Mutating a nanobody against a RAMA domain-containing protein

The target is a RAMA domain-containing protein from Alphaproteobacteria, possibly just one domain of it.

Target sequence: MEAGLIKTGATLYDSRRRHTARVRSDGTLVSRDMTGSIHQIGAHVQGAPACNGWTFWHVENRGDLVPLDRLREEIRAISHA

Starting nanobody, numbered sequentially rather than by an antibody scheme: QVQLQESGGGLVQPGGSLRLSCAASGSLSGFIQIGWYRQDPGKGRELVALIYDDGDTSYAGSVKGRFTISRDNAKNTVYLEMSSLKPEDTAVYYCNAIFEDEDGENEQFWGQGTQVTVSS

Predicted starting complex, target first:
């Protein structure tokens, strides 16, 4: 995950708020006792062989969930403006 | 709208190698993930390998260490390098790509498939 995209220690959620993970300083996630990429942890919490973590994980913004791919695009757009 | 064309399948002996290619009719820069699935007759498609738009990858446990997925954006092509092939790798291999539209909804594209047969 891109450095500085999400604050270290932030909690991420799936779209239904059923699964959570914490963001580490290196941009990996931790959920329960497993650490890995946004894709690995997304697959792990679902019990699935694979997961696109950019669309699976969301950050909470004023009560709304924003998927990571949307946040990434918004930040990139600001950087070019 | 986007078309995917697989190539590189064929007959190979156990322990052999093949390289599959998936050529897209349009730019790969617009896809959020692309990869390979395989299917035995009468069964569902199972994941083989994925590459995400950040360059990270996922592999099925049965192929990890033997198969490598890569992407060449200049050629709009994704490759699957298969080594140490086993008879159980025999299947039709399909390319799959997912695009997220402006409304955030996923759109999937599939190739026609290419046969890989591993047999003495």

Every structure and outcome here is a computational prediction, not a laboratory measurement.

Q: In the nanobody's CDR2, L50 grazes target A50, D53 forms a salt bridge with target R72, and D54 hydrogen-bonds to and rests against target H39 and W54. Would L50I, D53E and D54E together hurt the binder's predicted grip?

A: Yes, they are predicted to weaken it, and no reliable binding pose emerges. Glutamate keeps the charge but reaches farther, which may misplace the acidic groups, though no single mutation can be blamed.

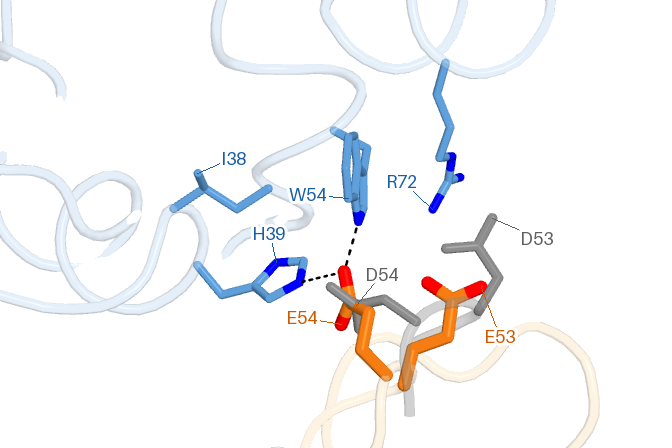
Binder mutations D53E and D54E near target H39, W54 and R72, with old side chains in gray, new ones in orange and target residues in blue. The close-ups each come from a single predicted structure, whose polar contacts are dashed; the text goes by what most predictions agree on, which may be fewer bonds.

Q: Binder Y52, in CDR2, lies against target H39, C51 and N52 and hydrogen-bonds to the C51 backbone. Is Y52F predicted to be better, worse or a tie?

A: Worse, with no dependable placement on the target. Phenylalanine keeps the ring and lacks only the hydroxyl, so the hydrogen bond to the target's loop probably matters.

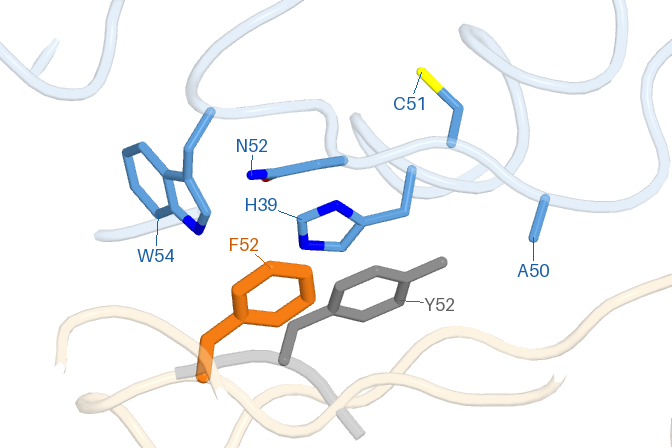
Binder Y52F beside target H39, C51 and N52.

Q: Binder D54 makes hydrogen bonds with the target's helical residues H39 and W54. Where does D54F land relative to the current lead, which is still the starting design?

A: Below it in predicted binding, and the complex becomes uncertain. A phenyl ring might seem good company for histidine and tryptophan, but it cannot replace aspartate's hydrogen bonds and may be too bulky.

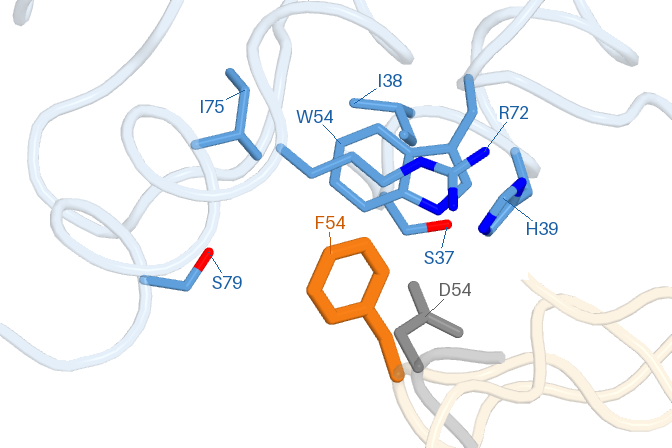
Binder D54F with target H39, W54 and R72 among its neighbors.

Q: Binder S58, in CDR2, only brushes target A50. Would dropping S58N from the panel mean missing a better binder?

A: No, predicted binding declines, and the design has no trustworthy pose. So faint an original contact does not explain the loss.

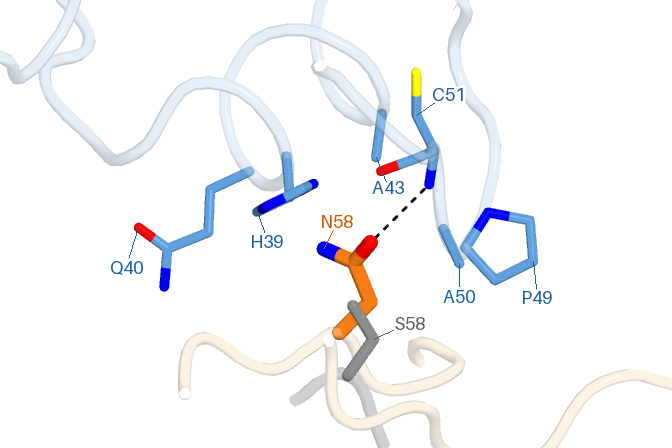
Binder S58N near target P49, A50 and C51.

Q: Binder D53 pairs with target R72, S58 skims target A50, and E100 in CDR3 sits near the like charge of target D69. Does combining D53W, S58M and E100N leave predicted binding intact?

A: No, it impairs it, and the nanobody cannot be placed with confidence. Giving up a salt bridge for a bulky tryptophan is a plausible cause, but the mutations' separate effects are unknown.

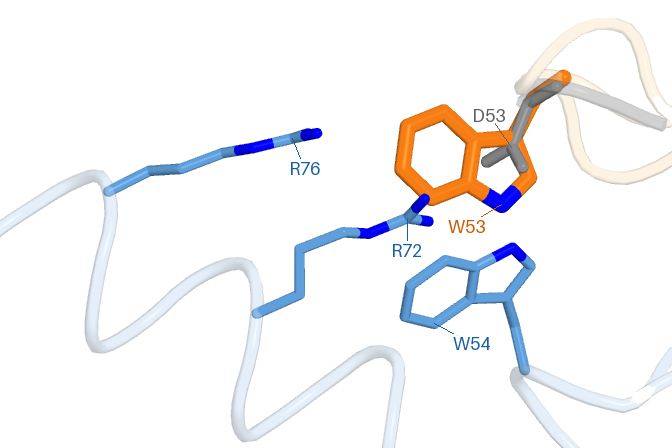
Binder D53W, laid onto the starting design's pose, near target W54, R72 and R76.

Q: Binder D56, in CDR2, hydrogen-bonds to target S37 and leans on target H39. Would D56Y cost the binder some of its predicted hold?

A: Yes, it is expected to weaken binding, and no convincing pose results. Tyrosine can also form hydrogen bonds, but its hydroxyl sits at the far end of a ring, probably poorly placed for S37.

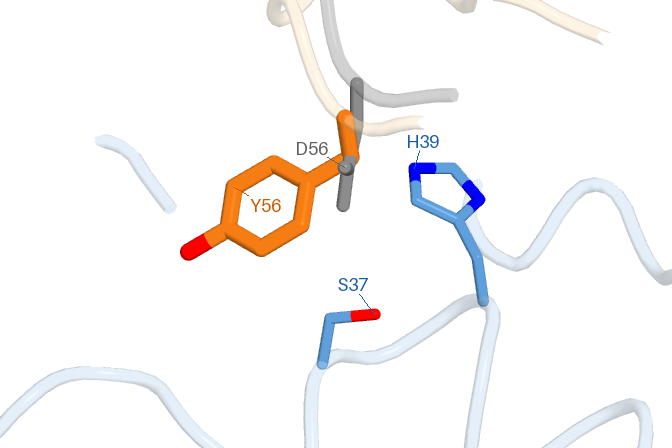
Binder D56Y beside target S37 and H39.

Q: Binder I32, in CDR1, hydrogen-bonds through its backbone to target N52. Binder Y52 contacts target H39, C51 and N52, and D56 contacts target S37 and H39. Is I32F with Y52V and D56R better, worse or a tie?

A: Worse, by prediction, with the binding mode unresolved. Valine lacks tyrosine's ring and hydroxyl, and arginine replaces a short acid with a long base. Either could be costly, and I32F cannot be judged in their company.

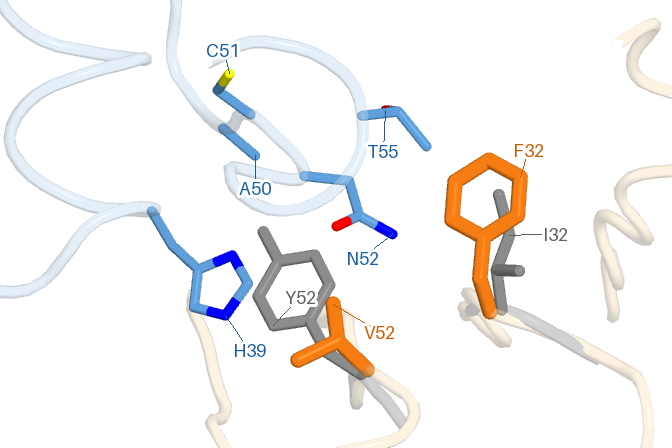
Binder Y52V and I32F, laid onto the starting design's pose, near target H39, C51, N52 and T55.

Q: Binder L50 makes only glancing contact with target A50. Where does L50I, on its own, land against the current lead?

A: Above it in predicted binding, so it becomes the current lead. I50 still only grazes A50, and the contacts do not explain the gain. Perhaps its branched side chain steadies the strand leading into CDR2. The result also suggests that the very first combination suffered from D53E, D54E or both.

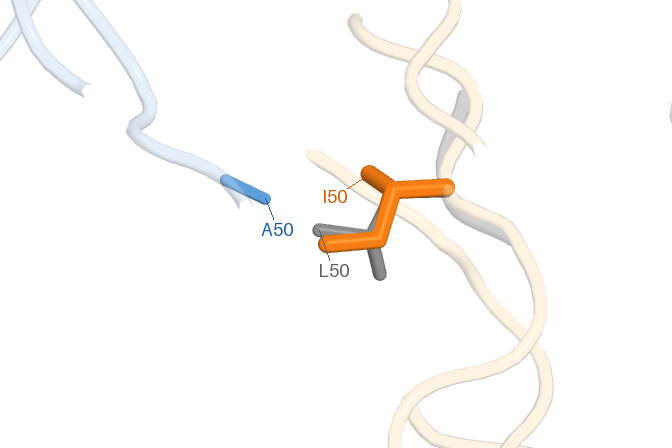
Binder L50I next to target A50.

Q: Binder E100 lies close to target D69, one acid facing another. If E100R were left off the panel, would a better binder be missed?

A: Yes, it is predicted to bind better, and it joins L50I in the current lead. R100 settles against D69 and forms a salt bridge with it. Turning repulsion into attraction is the likely reason.

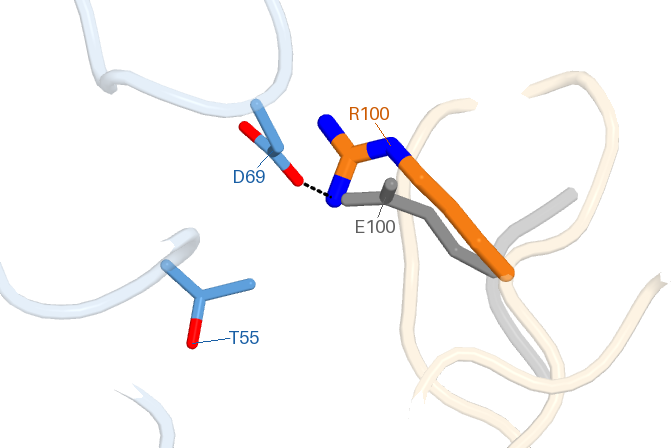
Binder E100R near target T55 and D69.

Q: Binder Y52 hydrogen-bonds to the target C51 backbone, D54 to target H39 and W54, and R100 pairs with target D69. Do Y52L, D54N and R100K together leave predicted binding intact?

A: No, they impair it severely, and no credible pose remains. Lysine keeps the positive charge and asparagine keeps roughly aspartate's shape, but leucine loses tyrosine's ring and hydroxyl. The earlier Y52F result makes Y52L a suspect without clearing the others.

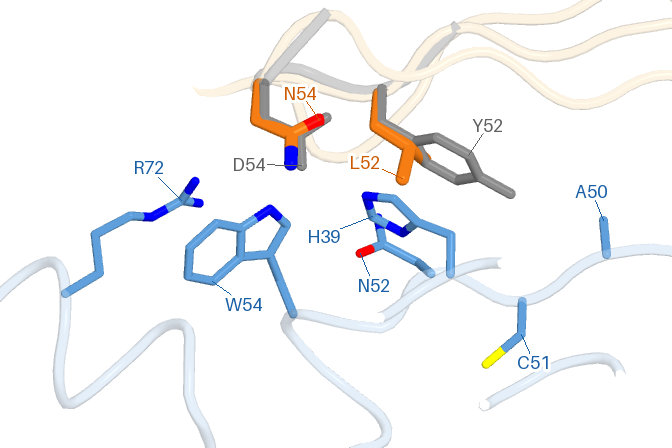
Binder Y52L and D54N, laid onto the current lead's pose, near target H39, C51, N52 and W54.

Q: In the current lead, binder I32 lightly touches target N52 and T55, I50 brushes target A50, and D54 hydrogen-bonds to target H39 and W54. Would I32N, I50W and D54L hurt the predicted grip?

A: Yes, by a large margin, leaving the nanobody's position in doubt. Leucine cannot make aspartate's side-chain hydrogen bonds, and tryptophan may crowd position 50, but the blame cannot be apportioned.

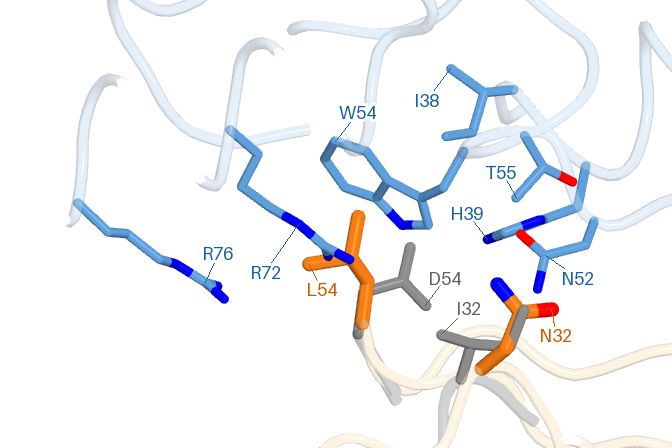
Binder D54L and I32N, laid onto the current lead's pose, near target H39, N52, W54 and T55.

Q: Binder I32 just reaches target N52 and T55, while E102 and G104 in CDR3 have no lasting contact with the target. Is I32L with E102S and G104A better, worse or a tie?

A: Better in predicted binding, and all three mutations enter the current lead. L32 makes a backbone hydrogen bond to target N52, A104 grazes target R70, and S102 still has no stable partner. Binder R100 now also lies against target E73 and forms a salt bridge with it, although it comes near the positive R72. Removing a charge and a flexible glycine may settle CDR3 against the target's helix, but no one mutation can take the credit.

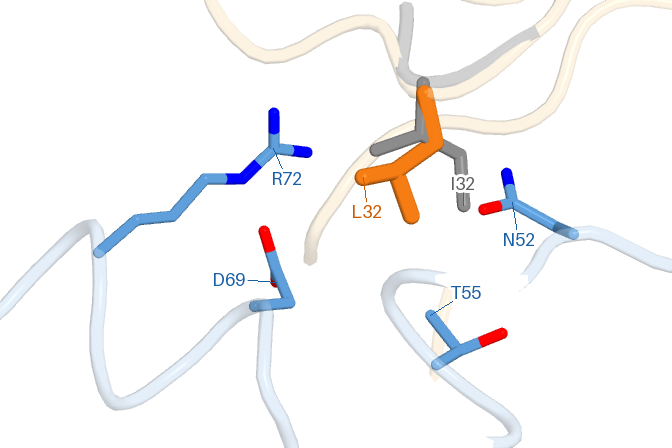
Binder I32L near target N52, T55, D69 and R72.

Q: Binder D53 forms a salt bridge with target R72. Where does D53S land relative to the current lead?

A: Far below it in predicted binding. S53 still hydrogen-bonds to R72, binder L32 gains packing against target T55, and binder R100 is no longer near the like charge of target R76. None of this compensates, which suggests that R72 needs a charged partner and that a neutral hydrogen bond is a poor substitute.

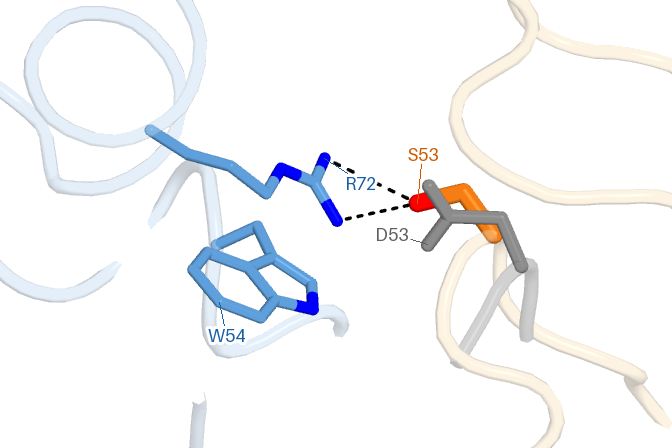
Binder D53S near target W54 and R72.

Q: Binder I50 skims target A50, R100 forms salt bridges with target D69 and E73, and A104 brushes target R70. Would passing over I50L, R100E and A104G, all returns to starting residues, mean missing a better binder?

A: No, predicted binding falls sharply. L50 still skims A50, G104 loses touch with the target, and E100 once again faces the negative D69 with the salt bridges gone. The charge reversal probably matters, though this design also undoes the helpful L50I.

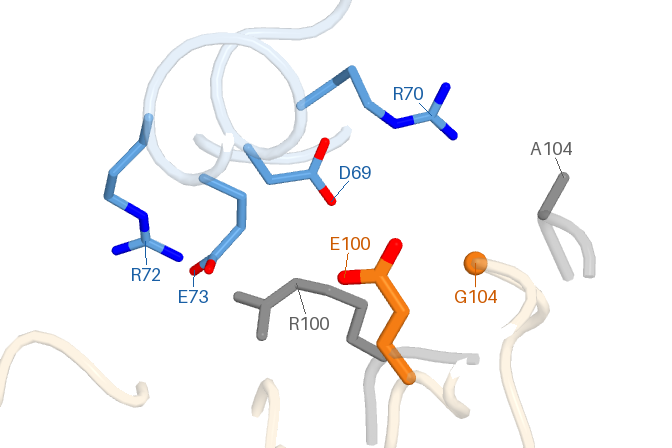
Binder R100E and A104G near target D69, R70, R72 and E73.

Q: Binder R100 rests against target D69 and E73 and pairs with their charges, while lying near target R72 and R76. Does R100H alone leave predicted binding intact?

A: No, it impairs it. H100 hydrogen-bonds to D69, but the salt bridges and the contact with E73 disappear. Histidine is shorter and mostly uncharged at neutral pH, so it probably lacks the reach and charge to serve both acids.

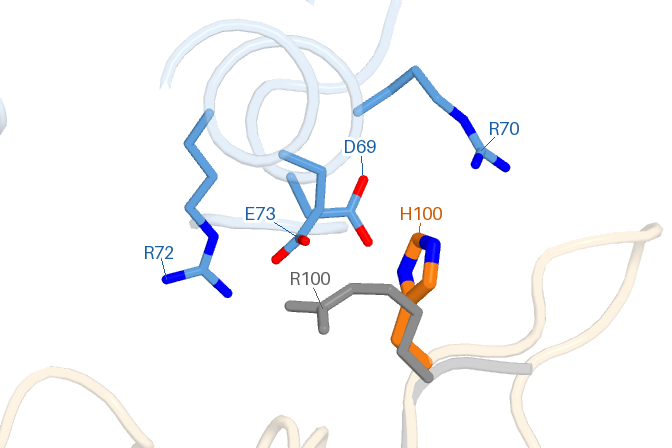
Binder R100H near target D69, R70, R72 and E73.

Q: Binder D54 sits against target H39 and W54 and hydrogen-bonds to them. Would D54G loosen the predicted grip?

A: Yes, greatly, and no pose can be trusted. Glycine adds no bulk, so crowding cannot be the whole explanation for the losses at this position. Aspartate's own interactions seem to be needed, although glycine may also loosen the loop.

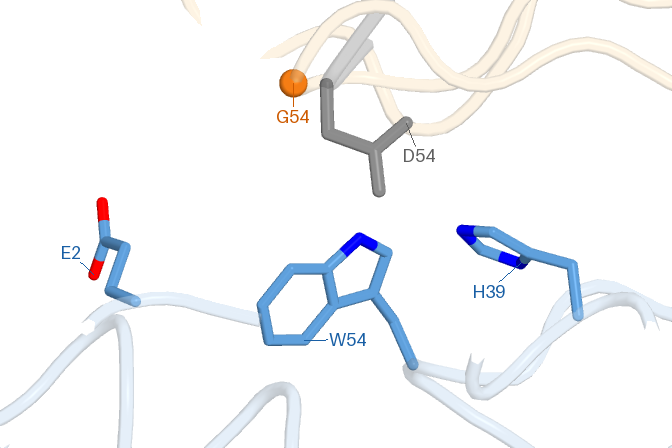
Binder D54G near target E2, H39 and W54.

The best design overall carries I32L, L50I, E100R, E102S and G104A. Its predicted binding is far better than the starting nanobody's, and its interface is modelled with confidence.

Final sequence: QVQLQESGGGLVQPGGSLRLSCAASGSLSGFLQIGWYRQDPGKGRELVAIIYDDGDTSYAGSVKGRFTISRDNAKNTVYLEMSSLKPEDTAVYYCNAIFRDSDAENEQFWGQGTQVTVSS

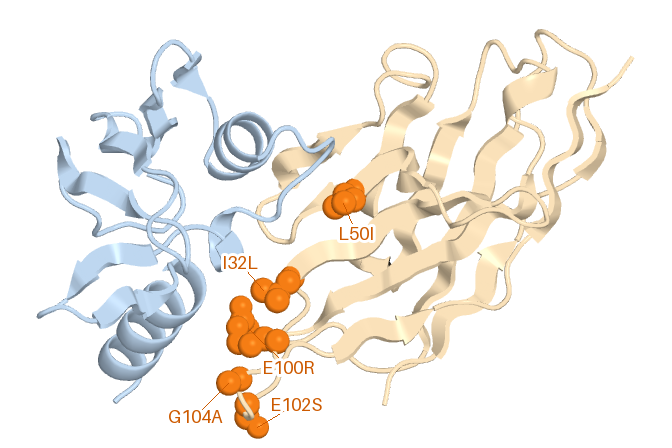
The final complex, with the target in pale blue, the binder in pale orange and the side chains that differ from the start as orange spheres.

So what does this target want from a binder? The predictions favor keeping the polar core of CDR2: tyrosine at 52 to lie against target H39, C51 and N52 and bond to the C51 backbone, and aspartates at 53 for target R72, at 54 for target H39 and W54, and at 56 for target S37 and H39. In CDR3 they favor a long, positive side chain at 100, with arginine reaching target D69 and E73.

Around that core, binder L32 and Q33 hydrogen-bond to target N52, framework L47 rests on target P49, and S58 packs against target A50. Isoleucine is preferred to leucine at binder position 50, while L32, S102 and A104 are supported only as a set.

The predictions argue against removing the binder's Y52 hydroxyl, neutralizing D53, stripping D54 of its side chain, placing aromatic rings at 54 or 56, putting asparagine at 58, or using glutamate or histidine at 100.